# Reshaping a nanobody against a helicase associated domain-containing protein

Our target was a helicase associated domain-containing protein from Micrococcaceae, or possibly one domain of it.

Target sequence: MKSVSRPSMPGGPVASAERIIAFYQEVGTLPRVTAARDSDEGELYRALKRMRILQRQGRFDPEAASLLDAGCPGWANGRAFGSDRLWQERRDQLVDWAVKNGRLPHPSAGDETERSLASLVAAYRKHALHGRHPERIKELNELIPGWAGTPEWVPQA

Starting nanobody: EVQLVESGGGVVQPGRSLRLSCAASGFPIRWFSLHWVRQAPGKGLEWIGNIDGRGNTNYNPSLKSLVTISRDDSTNTLYLQMNSLRAEDTAIYYCARLRGIQLYGEPYPIAYWGKGTLVTVSS

Structure prediction before any mutation:
Amino acid sequence: MKSVSRPSMPGGPVASAERIIAFYQEVGTLPRVTAARDSDEGELYRALKRMRILQRQGRFDPEAASLLDAGCPGWANGRAFGSDRLWQERRDQLVDWAVKNGRLPHPSAGDETERSLASLVAAYRKHALHGRHPERIKELNELIPGWAGTPEWVPQA
Amino acid sequence: EVQLVESGGGVVQPGRSLRLSCAASGFPIRWFSLHWVRQAPGKGLEWIGNIDGRGNTNYNPSLKSLVTISRDDSTNTLYLQMNSLRAEDTAIYYCARLRGIQLYGEPYPIAYWGKGTLVTVSS
């Protein structure tokens, strides 16, 4: 029994699944949350997001789900897919910058790129304190041992 | 996955030159201090030298005039140029990477090794 397609999946869920698979095969990743809202990728991302919601609810078209399972295995786990790519890009920017400059970035720097990377370090120091993103914290510990600093130099409220 | 694969070894005559390559995958070589180390038959490991993430090289003083380390970041490949080879240069040559990037002079151990490439200097 086939479910009724939603307006957010132009041409129905099977057609939208096929477009997402084609994007994945050509680009090497699923449609991203950072895509421009009115772009083709942005439309595919919104369809994918809706598909994931329906899948969690047990309401997604089983034919479209089977196509996606075959064409882009792991598609239903959007947080790991999109969020991890953004993390990898920011991690690589931080490491490249730190190696080039021989130090970690400072939050009071005049340079906007350095300040942005310093904000990233500060955010992950806070994540570490609250037990968030343990695999990312493990990566930072391995790549940049000592990146978290010591309690003595950590600013106090 | 971190991999280091050496190549370019073989049998060469004394006095000749040889260039070894180390193809790296799983990481950008520009991030890490990369090392060449060799082991002659029945001997311990001998450090040859390194190239760090900023392109600075350091050499074992006893080998400094005979070797040059370089890298090509676009092909992710590390090189060892050896000149005026002698019988005592017969060894297995390894490339190696430290565990993490060195920002503050941390004495990290070597954590990743290639399988090595054999160089035999023989007439």

The site joined two stretches of the target, D92 to L104 and E142 to P145, each running from a helix into a loop. The nanobody met the aspartates with CDR1 and laid CDR3 across a largely hydrophobic patch.

Numbering is sequential along each chain, and residues are the nanobody's unless I assign them to the target. Every structure and effect you will meet was computed, and none was measured. Each variant was built on and compared with the best design so far, which I call the template.

## 1. F32Y+I101F

We began by enlarging two side chains. F32 grazed target L143, while I101 rested on target V95, V99 and I144 and shared a backbone hydrogen bond with L143. Predicted affinity was far lower. The model found no reliable placement for this variant. Phenylalanine may have crowded the patch, though the new tyrosine could also have been responsible.

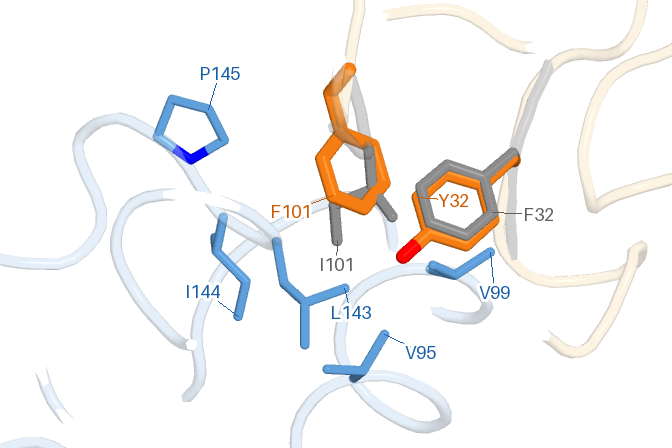
F32Y+I101F overlaid on the template's pose, with old side chains gray, new ones orange, and target residues including V95, V99 and L143 blue. These views use one predicted model apiece and draw its polar contacts as dashes; a bond that most other predictions lack is treated as absent in the text.

## 2. R99L+I101V

Here I101 lost a carbon at that same patch, and leucine replaced R99, which had brushed target E142 and P145. Computed binding went down sharply, and no convincing complex emerged. Valine may have been too short, or the charge near target E142 may have mattered.

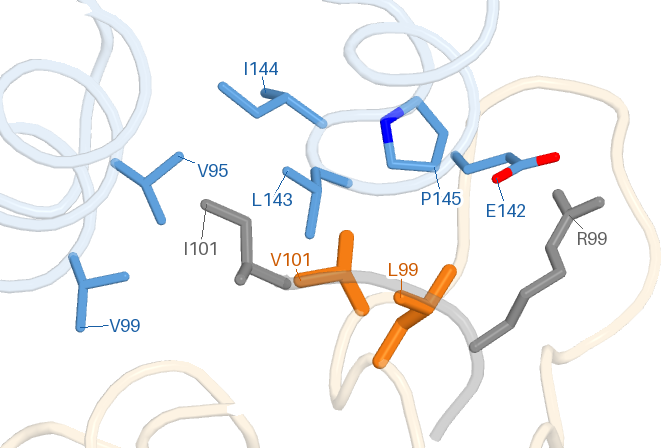
R99L+I101V overlaid on the template's pose, beside target V95, V99, E142 and P145.

## 3. G100P+E106M

G100 lay lightly against target E142, L143 and P145, and E106 had no lasting partner. By the model, this variant was much less likely to bind. Its position on the target was uncertain. Proline restricts the backbone and lacks an amide hydrogen, so it plausibly distorted the loop just before I101.

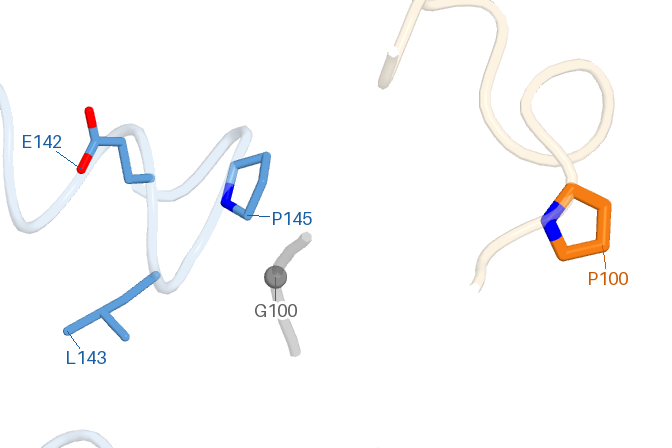
G100P overlaid on the template's pose, near target E142, L143 and P145.

## 4. L98E+Y104N

L98 made no regular contact with the target. Y104 leaned on target L104 and hydrogen-bonded to its backbone. The modelled interface improved, and this variant became the template.

N104 formed a backbone-to-backbone hydrogen bond with target G102, and R54 in CDR2 settled against target K100. E98 still had no partner. The loops may have seated differently, but I cannot assign the gain to either mutation alone.

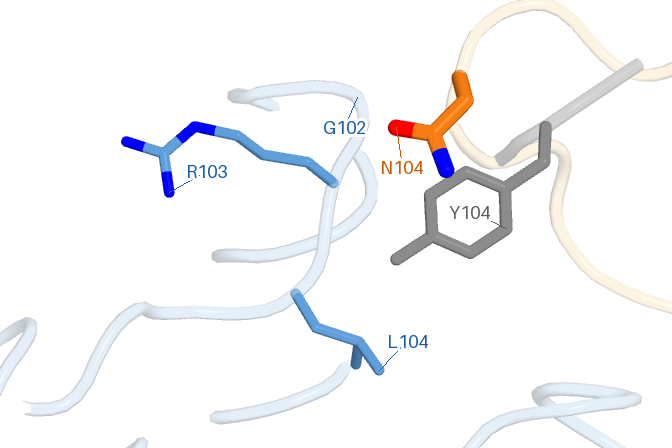
Y104N beside target G102, R103 and L104.

## 5. G53K+I101M

In CDR2, G53 only skimmed target V99, one of the three hydrophobic residues under I101. With long side chains at both positions, the modelled interaction got much weaker. No dependable pose remained. Lysine may have lacked room, or flexible methionine may have fitted less snugly than branched isoleucine.

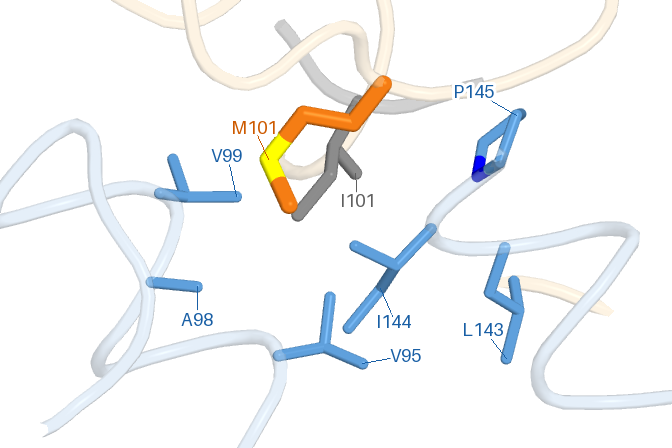
I101M among target V95, V99, L143 and I144.

## 6. N104Y+E106R

Tyrosine returned in place of N104, the backbone partner of target G102, and the unengaged E106 reversed its charge. Predicted affinity was higher, so both mutations joined L98E in the template.

Y104 kept the G102 bond, lay against target R103 and hydrogen-bonded to the backbone of target L104. R106 and Y108 both reached target W153, and L103 gained contact with target G102. Arginine's flat, charged end suits an aromatic ring, so the broader packing from either mutation could have helped.

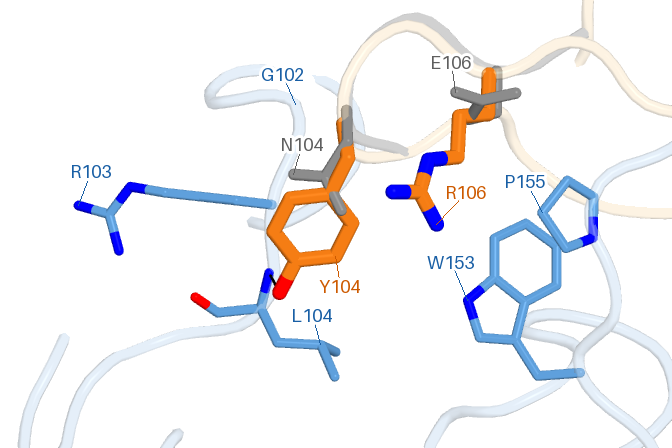
N104Y+E106R with target G102, R103, L104 and W153.

## 7. R54K+I101L

Both mutations were conservative. R54 had touched target K100 and hydrogen-bonded to the backbone of target V99, while I101 occupied its usual patch. Computed binding fell steeply.

L101 retained the isoleucine's contacts, but K54 lost the hydrogen bond and scarcely reached the target. That points toward the loss of arginine, with its greater reach and additional donors, although a subtler cost from leucine's shape remains possible.

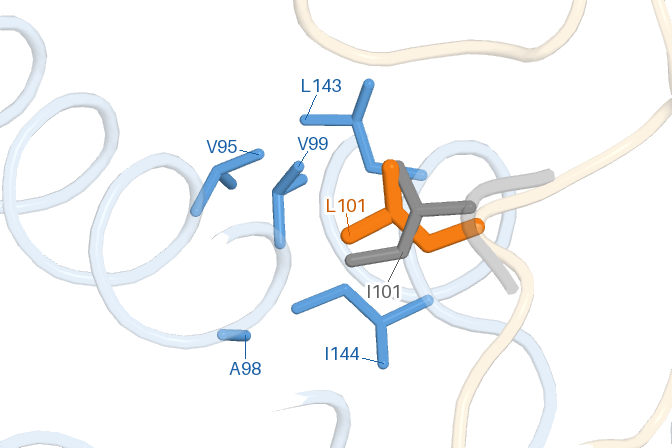
I101L against target V95, V99, L143 and I144.

## 8. F32K+R99L

In this template, F32 rested on target L143 and R99 on target P145. The variant was far less likely to bind, according to the model, which could not place it with confidence. A charge beside leucine was a plausible penalty, but R99L had now appeared in two large losses.

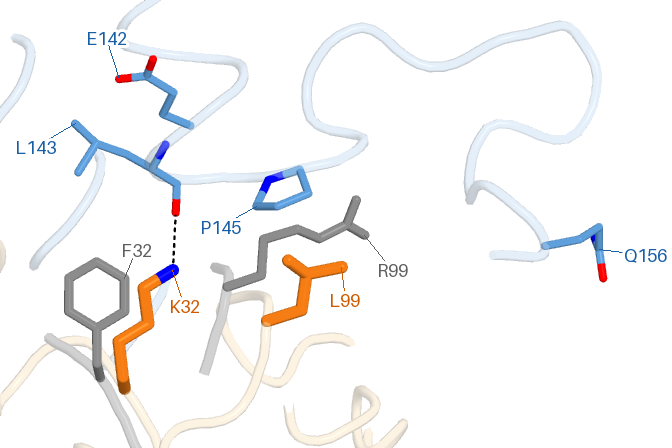
F32K+R99L near target E142, L143 and P145.

## 9. G100R+I101F

These mutations added bulk side by side, where G100 skirted target E142, L143 and P145 and I101 covered the hydrophobic patch. The modelled interface deteriorated severely, leaving no trustworthy arrangement to inspect. Crowding at this close approach would fit the result.

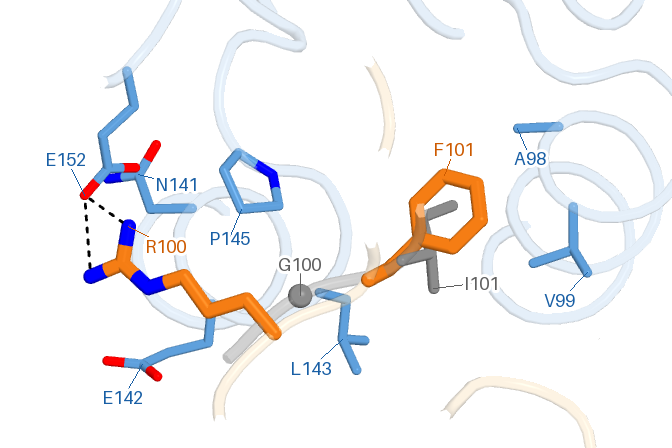
G100R+I101F with target V99, E142, L143 and P145.

## 10. Y104F+P107N

This variant removed the hydroxyl from Y104, which engaged target G102, R103 and L104, and replaced P107, which had no consistent contact. Predicted affinity was lower.

F104 kept only the backbone bond to target G102, and Y108 left target W153. The hydroxyl may have held the ring in place, or proline may have braced the loop.

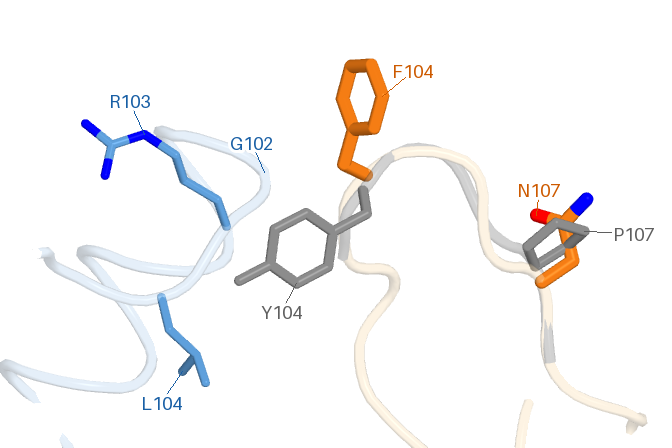
Y104F+P107N beside target G102, R103 and L104.

## 11. G100K+Y108K

Lysines replaced G100, with its faint contacts, and Y108, which lay on target P145 and W153 and hydrogen-bonded to the P145 backbone. The modelled interaction became far weaker.

K100 actually gained contacts, pressing on target E142, L143 and P145 and bonding to the backbone of target N141. However, K108 hardly met target P145, R99 lost that proline, and R106 lost target W153. The new contacts apparently could not offset the disrupted packing.

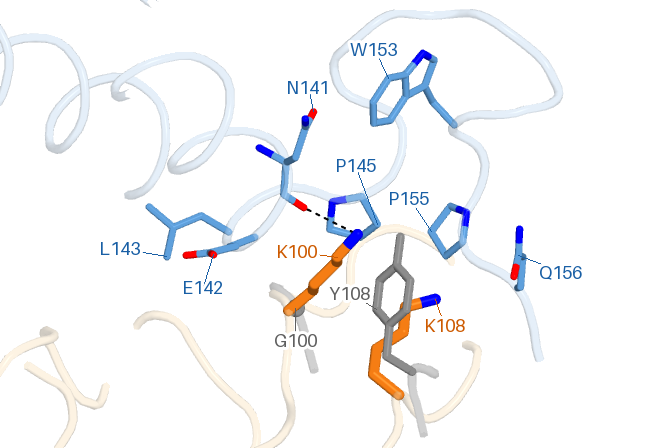
G100K+Y108K with target N141, E142, L143, P145 and W153.

## 12. L103I+Y104M

L103 nestled among target A98, G102, R103 and L104, and Y104 held the same target loop. Computed binding went down.

I103 kept those neighbours and added target I144, whereas M104 retained only the backbone bond to target G102. R106 and Y108 both parted from target W153, suggesting that a change here could shift the rest of CDR3.

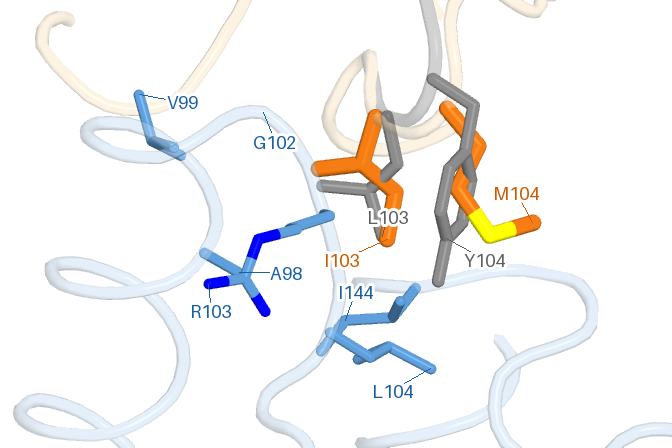
L103I+Y104M among target A98, G102, R103, L104 and I144.

## 13. Y104R+P107L

Arginine took the place of Y104 along target G102 to L104, and leucine replaced P107, which had no stable partner. By the model, binding became less likely.

R104 touched target G102 and kept its backbone bond, but lost the tyrosine's other contacts. R99, L103 and R106 also lost their packing against target P145, L104 and W153, respectively. Repulsion from target R103 or a looser loop could explain this.

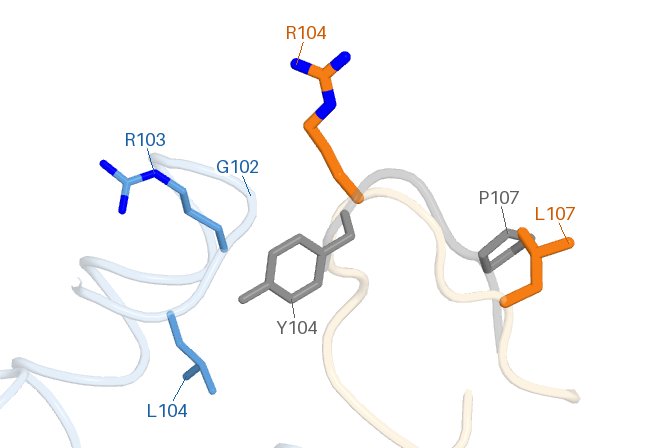
Y104R+P107L near target G102, R103 and L104.

## 14. R30E+Y104Q

R30 formed a salt bridge with target D96, while Y104 lay along the target's G102 loop. Predicted affinity dropped a long way.

E30 merely brushed target V99, and Q104 barely reached target G102. W31 lost its hydrogen bond to target D96, and R106 and Y108 came off target W153. Bringing a negative charge toward an aspartate probably unsettled CDR1, though glutamine may have added to the damage.

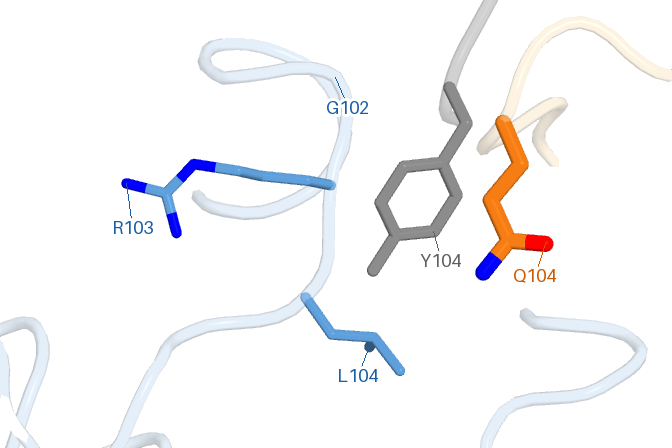
Y104Q beside target G102, R103 and L104.

## 15. Q102R+Y108W

Q102 had no persistent contact. Y108 touched target P145 and W153 and hydrogen-bonded to the proline's backbone. The modelled interaction got stronger, and both mutations entered the template.

W108 rested on target P145 alone, without the hydrogen bond. R102 found no steady partner, and R106 lost target W153, so the contacts do not explain the gain. A broader ring on proline or a more positive charge might have contributed.

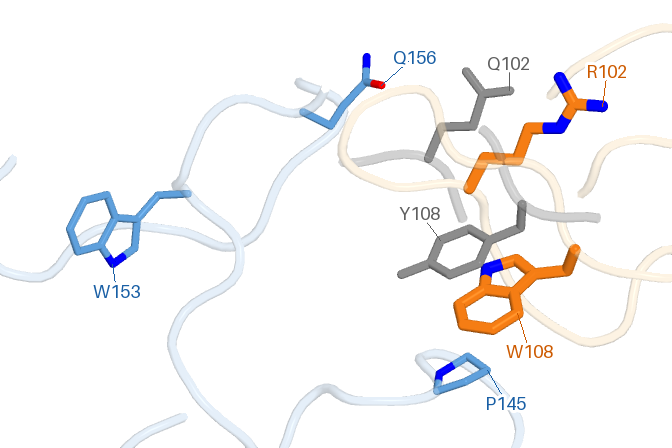
Q102R+Y108W with target P145, W153 and Q156.

## 16. L103Y+G105L

Tyrosine replaced L103 amid target A98, G102, R103 and L104, and leucine replaced G105, which had no regular contact. The modelled interface deteriorated, and the template stayed as it was.

Y103 traded target A98 for I144 and hydrogen-bonded to the backbones of target P145 and W147. L105 just grazed target G102. Burying a hydroxyl or giving up glycine's flexibility may have cost more than those bonds returned.

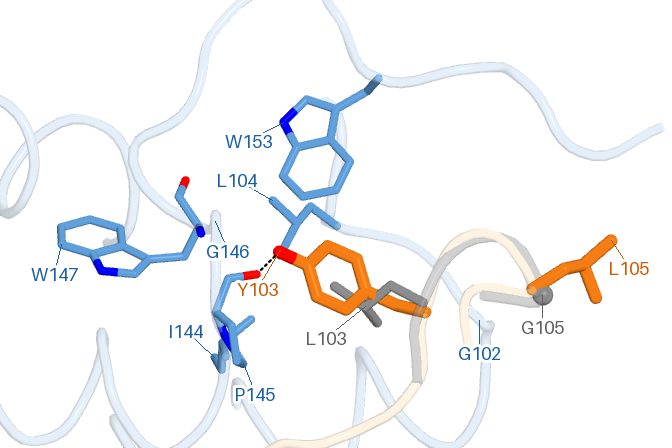
L103Y+G105L among target G102, L104, I144, P145 and W147.

## What this target wants from a binder

The best design was variant 15, carrying L98E+Q102R+E106R+Y108W relative to the start. Its predicted affinity was far higher than the starting nanobody's, and its interface was modelled with confidence.

Final nanobody: EVQLVESGGGVVQPGRSLRLSCAASGFPIRWFSLHWVRQAPGKGLEWIGNIDGRGNTNYNPSLKSLVTISRDDSTNTLYLQMNSLRAEDTAIYYCARERGIRLYGRPWPIAYWGKGTLVTVSS

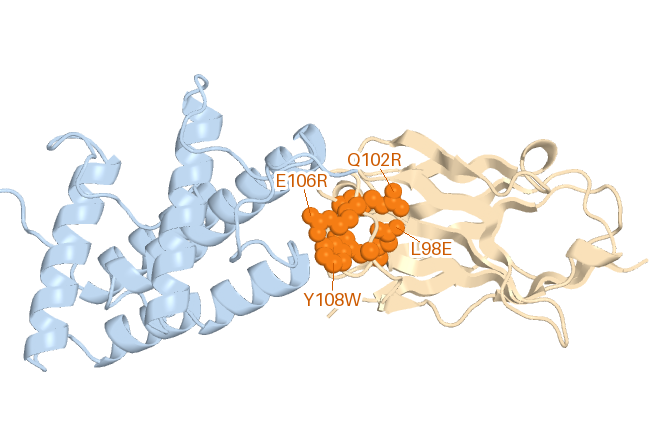
The final complex, with the target pale blue, the nanobody pale orange and side chains that differ from the start as orange spheres.

The predictions favored an aliphatic centre, with I101 on target V95, V99 and I144, and L103 between target A98 and the adjoining loop. In CDR1, they favored positive R30 opposite target D96, with aromatic F32 and the never-mutated W31 against target L143. Around that centre, R54 bonded to the target backbone at K100, Y104 combined packing with hydrogen bonds along target G102 to L104, and an aromatic ring at 108 covered target P145. E98, R102 and R106 came with predicted gains but held no steady contact in the final model.

Because mutations always came in pairs, advice on single positions remains an inference. The predictions disfavored variants that replaced I101 or L103, reversed the charge of R30, swapped R54 for lysine or R99 for leucine, or gave up P107 or the glycines at 53, 100 and 105. At 104, asparagine was the only alternative to tyrosine that appeared in a gain. Overall, they favored preserving the hydrophobic centre and tuning the CDR3 residues around it.